The target is a UbiC transcription regulator-associated domain-containing protein from a Bacillota bacterium: MANETIKAKVIQLVQKDPFLSIDEIAAQVETTPRYVRTILSEANLSLLQLRKHYARMMELQLNRDQAAAELKQYEPQLKLVKVKDAAAAELLKQDPEAELLKISQMQRLDRIPVFCELITYLDLKLRLEDMSGPLRQILASAQEVDKLELKQSWVEVVVNQGNLSRLLLDRDDQPLLKLTYLLADGINSIAVETQWLPAEGILLRSQGGGFEIAADFS

The starting design is a 66-residue minibinder: GEIIIEIPFRVPKSDTDFLPRLVKLAVLLFKYFNKKGYEFSAIIKPEETEDFIDVKVRFRIKKKKS

Structure prediction before any mutation:
Amino acid sequence: MANETIKAKVIQLVQKDPFLSIDEIAAQVETTPRYVRTILSEANLSLLQLRKHYARMMELQLNRDQAAAELKQYEPQLKLVKVKDAAAAELLKQDPEAELLKISQMQRLDRIPVFCELITYLDLKLRLEDMSGPLRQILASAQEVDKLELKQSWVEVVVNQGNLSRLLLDRDDQPLLKLTYLLADGINSIAVETQWLPAEGILLRSQGGGFEIAADFS
Amino acid sequence: GEIIIEIPFRVPKSDTDFLPRLVKLAVLLFKYFNKKGYEFSAIIKPEETEDFIDVKVRFRIKKKKS
């Protein structure tokens, strides 16, 4: 029993921090350096290979963080504009020529860049203290509810989105996913939210009538 | 012309990998047809029921004008 606990601790520790020395690992789990080497050998783990892998993942992470920082100089604050959008009007059961309010922002979901737009009624009363955070939460606060219902959702594969593709992709010939959500307060549809994200490197699962977005490392 | 393909699926809610695989397939088809000189689009609409997820897929394939 104590040996199983020590083995588990060693394996967890080297995977969490592969730059610890054998002596440091042994001290932390209260065993001998010889036993640590035996555990790693039996588990087919190499500190050298783990350190190489970790260094490469850190380099990739730093490159992504640098790209994200450069993107932030172009991230708009919350942008509100009046629009006529026949497709959104149809979903909201409004006149195709109705003026609607469009709110947009750039955000990150688990380090995945996402551009979000939400289209709702022009006479929606927005409060300045609620003008931060996810667009759905901003709308929910304006409606004085804890959250909005997702009535419908779908995903499209799209390309050639102009400047949006350049903000989200390394190359503008790669596809984007376009997620569309019909949001409601009770039985009334009150908003259409659209999210654009890279189509590659992500897993898109169904969750609660909407989508769960996760990075795909496979 | 263009070709429109509509496919309905009904899958159990326990099959949590169906939608991710379908989205990946749509992306692969997009890349394949675009390399061949076609415009490709895909719309995937899941709708949950009590025991199932009903998924409607629409593919649209159109030759690019030269």

The binder's second strand pairs with the edge of a target sheet, A42 and I44 making backbone hydrogen bonds to target V157 and V155. Its first helix lies across the neighbouring surface, from target R205 and F211 to V159 and P175. Below, residues numbered above 150 are the target's, and the rest are the binder's. All structures and binding effects here are computed, not measured. Each step is compared with the reference, the best design so far.

Binder N34, on the helix, has no steady target contact. What does N34W do?

Prediction: Affinity increases, and this design becomes the reference. W34 lies against D172 and D173, while A26 gains contact with V157 and E39 with V159. The large indole ring probably reaches a target loop that asparagine cannot cover.

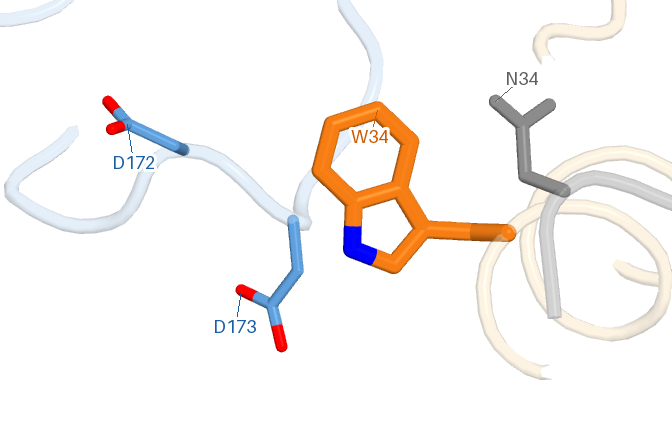
N34W near target D172 and D173, with the old side chain gray, the new one orange and target residues blue, as in all close-ups. Only one of the repeated predictions is pictured each time, with dashes for its possible hydrogen bonds; the text counts only contacts that most of the models share.

Helix residue P20 touches L203 and R205, V23 touches L177, and A42 pairs with V157. How does P20F+V23M+A42Q fare?

Prediction: Affinity drops sharply. F20 meets L203 and D216 and makes a backbone hydrogen bond to L204, M23 reaches V155, V157 and L204, and Q42 keeps the pairing. However, F30 leaves V157. The added bulk may unseat the helix, though no single mutation can be blamed.

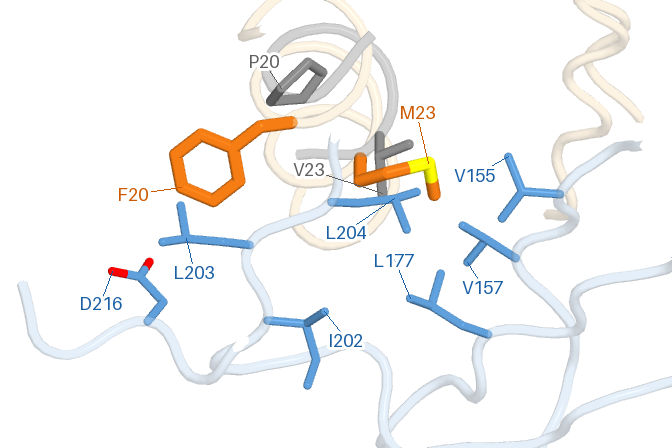
P20F and V23M amid target V155, V157, L177, L203, L204 and D216.

On the helix, L19 rests against S206 and F211. Does its isomer, in L19I, behave differently?

Prediction: It boosts binding and is carried forward. I19 keeps only F211, and the D17–R205 and K24–D216 salt bridges disappear, but V23 gains V155 and V27 gains V157 and E200. The different branching may let the helix settle better against the sheet.

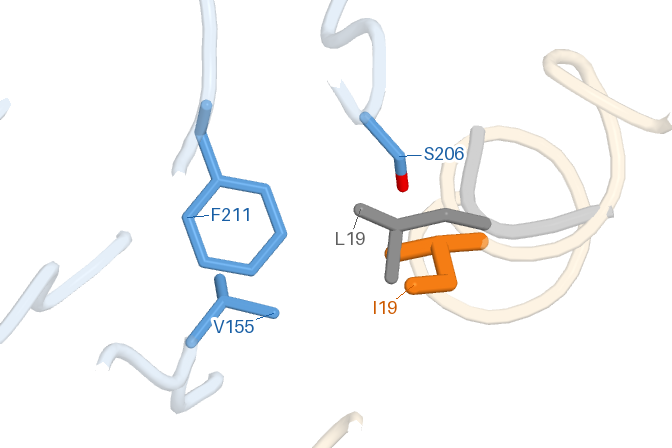
L19I near target V155, S206 and F211, with the old binder laid onto the new pose.

Now I19 touches F211, K31 forms a salt bridge with E200, and I53, on the third strand, has no steady contact. What follows from I19F+K31H+I53L?

Prediction: Affinity rises, and all three mutations enter the reference. F19 spreads over L204, R205, S206 and F211. H31 lies on P175 and hydrogen-bonds to E200, while L53 grazes S206. T16 and D17 engage R205 through a hydrogen bond and a salt bridge. The rings plausibly cover more surface, but their individual contributions are unresolved.

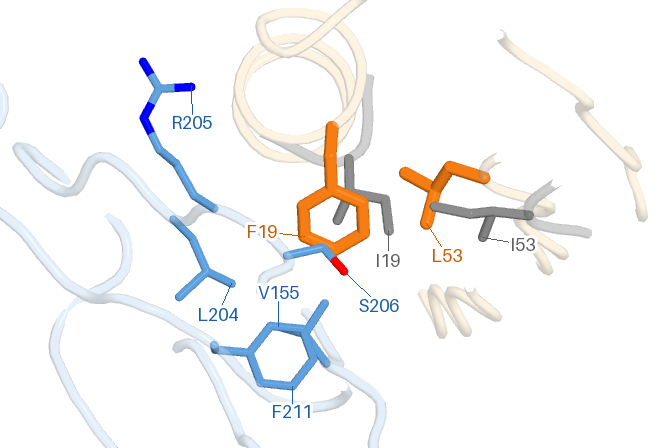
I19F and I53L near target L204, R205, S206 and F211.

I43, in the pairing strand, leans on E156. What happens with I43P?

Prediction: Binding is greatly diminished. P43 still touches E156, but W34 loses D172 and D173, and E39 loses V159. Proline lacks a backbone NH and fits poorly within strands, so it probably distorts the binder's sheet.

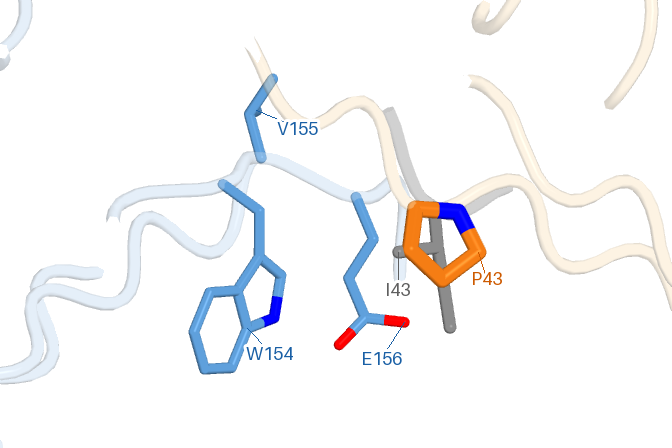
I43P opposite target W154, V155 and E156.

I4, on the first strand, has no steady contact, H31 meets P175 and E200, and strand residue P46 touches S206 and F211. What about I4T+H31K+P46L?

Prediction: Affinity decreases steeply. T4 stays off the target, K31 regains the E200 salt bridge but gives up P175, and L46 retains only F211. Those lost contacts may matter, or threonine may weaken the binder's own packing.

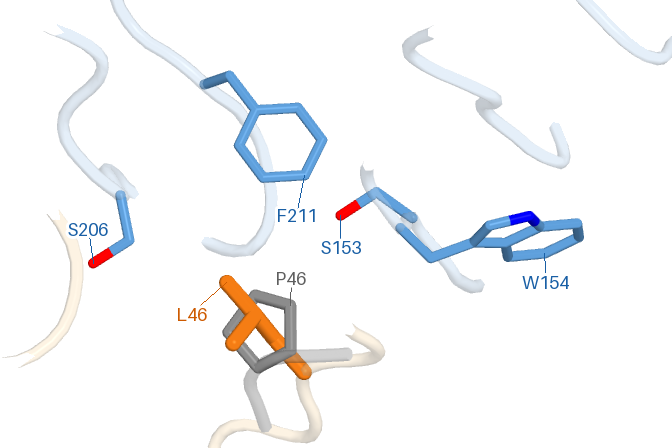
P46L near target S153, W154, S206 and F211.

Along the pairing strand, F40 grazes V157, A42 both touches and hydrogen-bonds to it, and I43 meets E156. Where does F40K+A42P+I43L lead?

Prediction: Affinity decreases. K40 has no steady contact and L43 adds W154, while P42 stays against V157 without the hydrogen bond. Proline cannot donate that bond, which is a likely cost, although the other mutations may contribute.

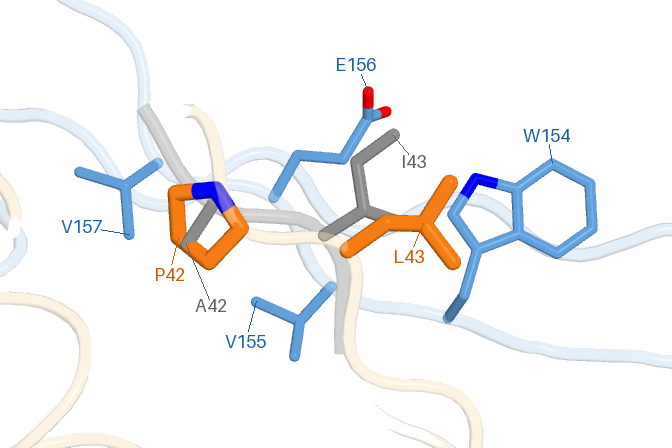
A42P and I43L along target W154 to V157.

W34 covers D172 and D173, A42 pairs with V157, and L53 brushes S206. What if all become charged, in W34R+A42E+L53D?

Prediction: The set severely diminishes binding, and the model finds no reliable placement for the binder, so new contacts cannot be read. Arginine might seem suited to the aspartates, but charges at 42 and 53 could disrupt nonpolar packing.

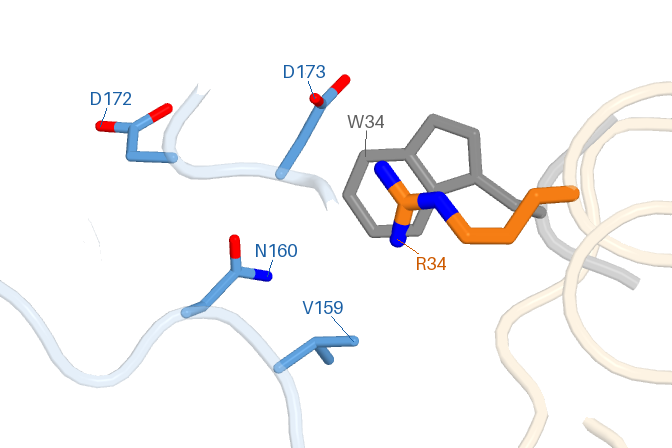
W34R with target V159, N160, D172 and D173.

F40 only skims V157. What does F40L alone do?

Prediction: Affinity is essentially unchanged, and the reference keeps F40. Leucine skims V157 too, suggesting that this marginal contact needs no aromatic ring.

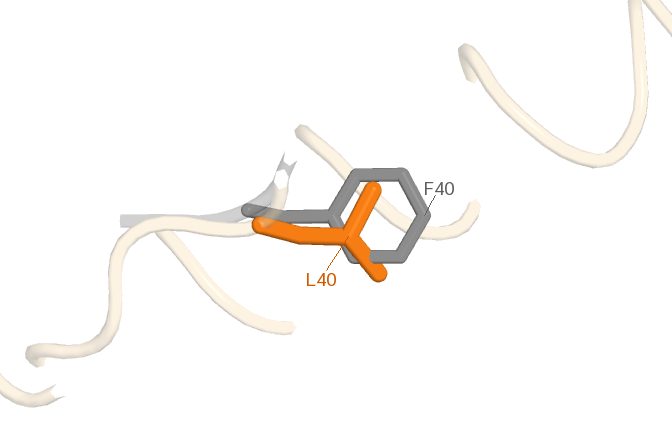
F40L, with no target residue close enough to be drawn.

Helix residue K24 forms a salt bridge with D216. How does K24Q compare?

Prediction: Binding stays about level, and K24 is retained. Q24 hydrogen-bonds to D216, so a neutral polar partner appears to serve as well as a charged one.

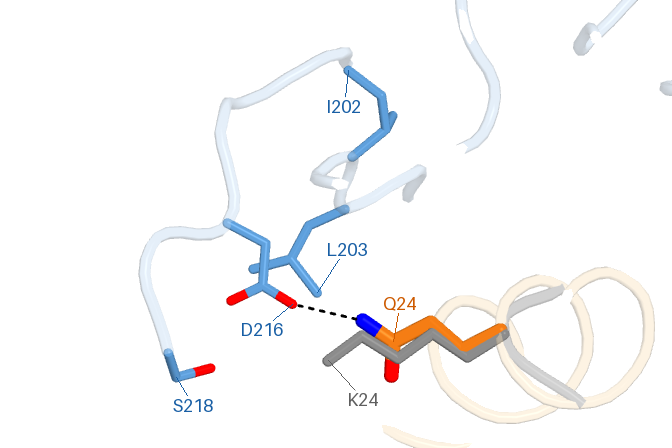
K24Q near target I202, L203, D216 and S218.

P20 sits on L203 and R205, while F40 and A42 border V157. What comes of P20V+F40E+A42K?

Prediction: There is a large loss of affinity. V20 keeps proline's partners, but T16 and D17 release R205. E40 has no steady contact, and K42 merely brushes E156 and V157, without the backbone bond. Charged residues beside nonpolar V157 may disturb the pairing, though the valine's role is not isolated.

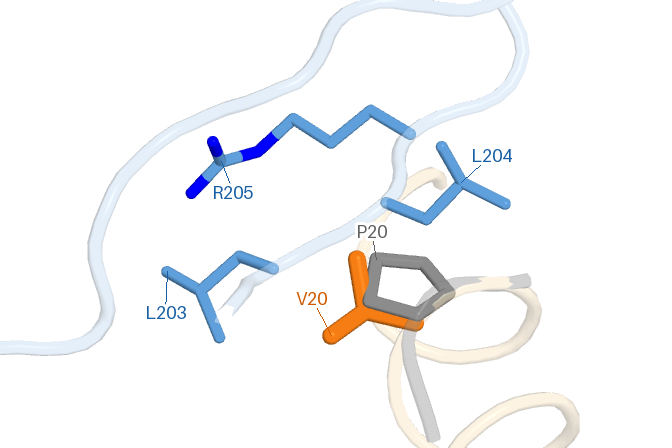
P20V beside target L203, L204 and R205.

Helix residue A26 and strand residue S41 lightly touch V157, and I44 pairs with and rests on V155. How does A26I+S41I+I44F turn out?

Prediction: Affinity falls a long way. The new residues keep the same contacts, yet P20 loses L203, W34 loses D172 and E39 loses V159. Crowding between the binder's helix and sheet is possible, but the contacts do not establish a cause.

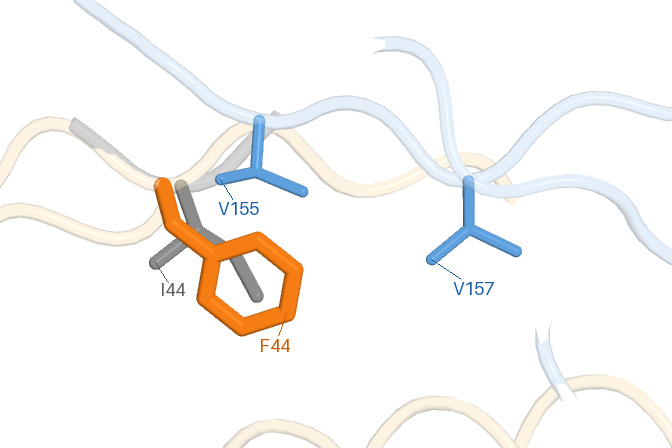
I44F beside target V155 and V157.

On the helix, F30 spans V157, V159, D173 and P175. What is the effect of F30M?

Prediction: It diminishes binding. M30 holds only V157, and the W34–D172 and E39–V159 contacts also go. A flexible, narrow chain probably cannot fill this patch as the broad ring does.

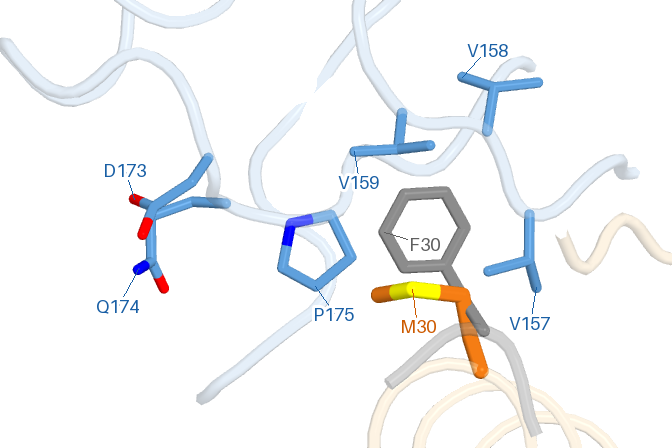
F30M near target V157, V159, D173 and P175.

W34 lies on D172 and D173, strand residue E48 grazes G208 and G209, and L53 grazes S206. What does W34H+E48G+L53K bring?

Prediction: Affinity is much lower. H34 reaches only D173, and neither G48 nor K53 has a steady contact. The smaller ring covers less of the loop, and the strand mutations may also destabilize the binder.

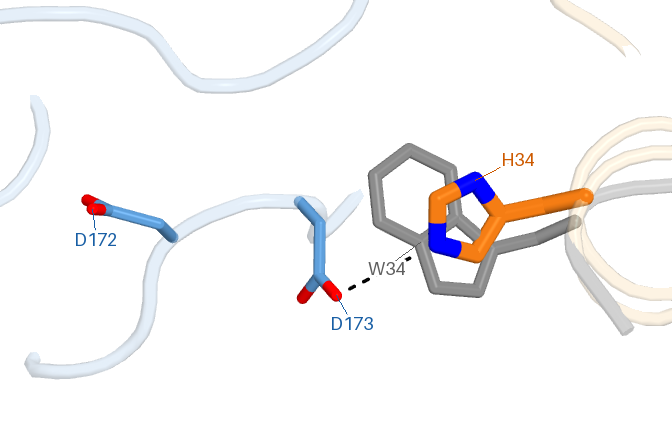
W34H beside target D172 and D173.

F19 covers L204, R205, S206 and F211, H31 meets P175 and E200, and I43 touches E156. How does F19L+H31K+I43T perform?

Prediction: Affinity declines. L19 loses L204, K31 trades P175 for the E200 salt bridge, and T43 keeps E156. This fits a benefit from rings at 19 and 31, without separating them from the effect of threonine.

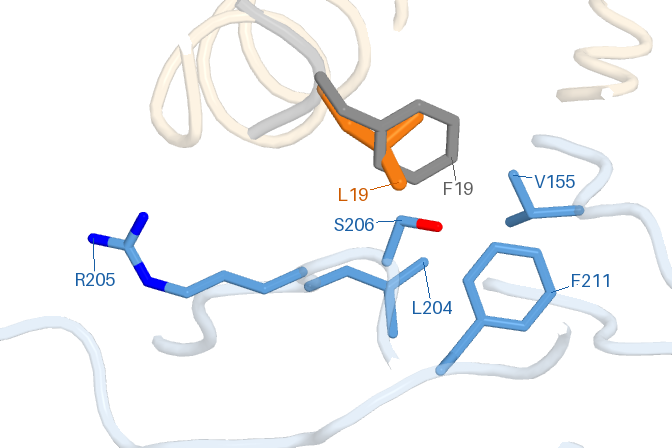
F19L near target L204, R205, S206 and F211.

In mid-helix, V27 rests on A199. What does V27A do?

Prediction: Binding weakens. A27 makes only glancing contact with V157, P175 and A199, and W34 loses D172. Removing valine's methyl groups probably leaves a gap beneath the helix.

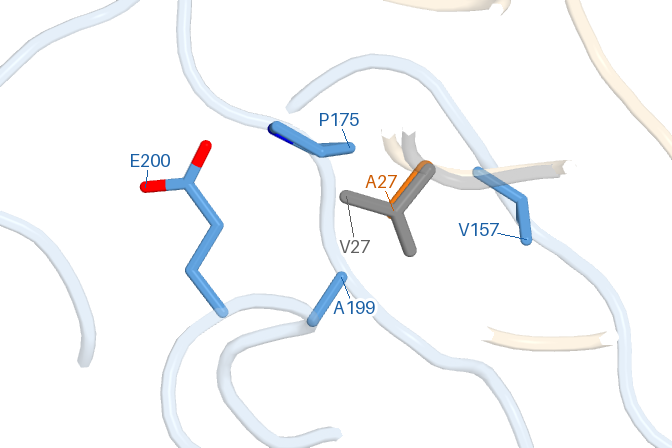
V27A among target V157, P175, A199 and E200.

The best design overall is the reference from step 4, which differs from the start by L19F+K31H+N34W+I53L. It has a confidently modelled interface and far higher predicted affinity than the starting design.

Its sequence is: GEIIIEIPFRVPKSDTDFFPRLVKLAVLLFHYFWKKGYEFSAIIKPEETEDFLDVKVRFRIKKKKS

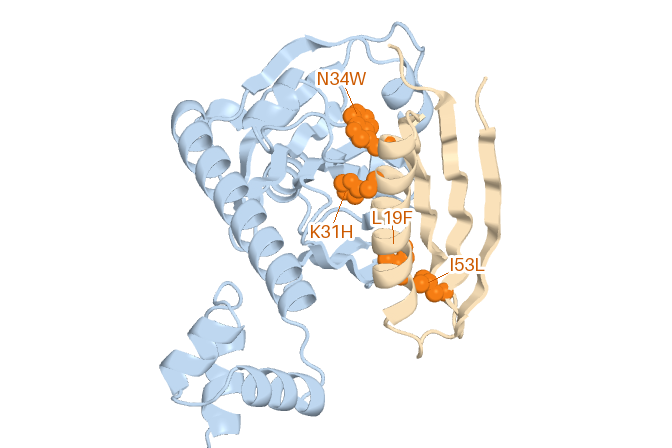
The final complex, with the target pale blue, the binder pale orange and side chains that differ from the start as orange spheres.

For this target, the predictions favor a regular binder strand whose positions 42 and 44 pair with V157 and V155, alongside a helix of well-fitted nonpolar side chains. Single mutations support tryptophan at 34 against D172 and D173, phenylalanine at 30 over V157, V159 and P175, and valine rather than alanine at 27 against A199. Position 19 suits a hydrophobic residue facing F211: isoleucine outperforms leucine, and phenylalanine succeeds in combination with H31, which meets P175 and E200, and L53. Position 24 accepts lysine or glutamine opposite D216, and 40 accepts phenylalanine or leucine.

The predictions argue against proline in the middle of the pairing strand and against trimming 27 or replacing the ring at 30 with methionine. Less certainly, since the evidence comes from combined mutations, they disfavor replacing P20 or the small A42, placing charges at 40 or 53, and adding bulk where helix and strand already fit against the target.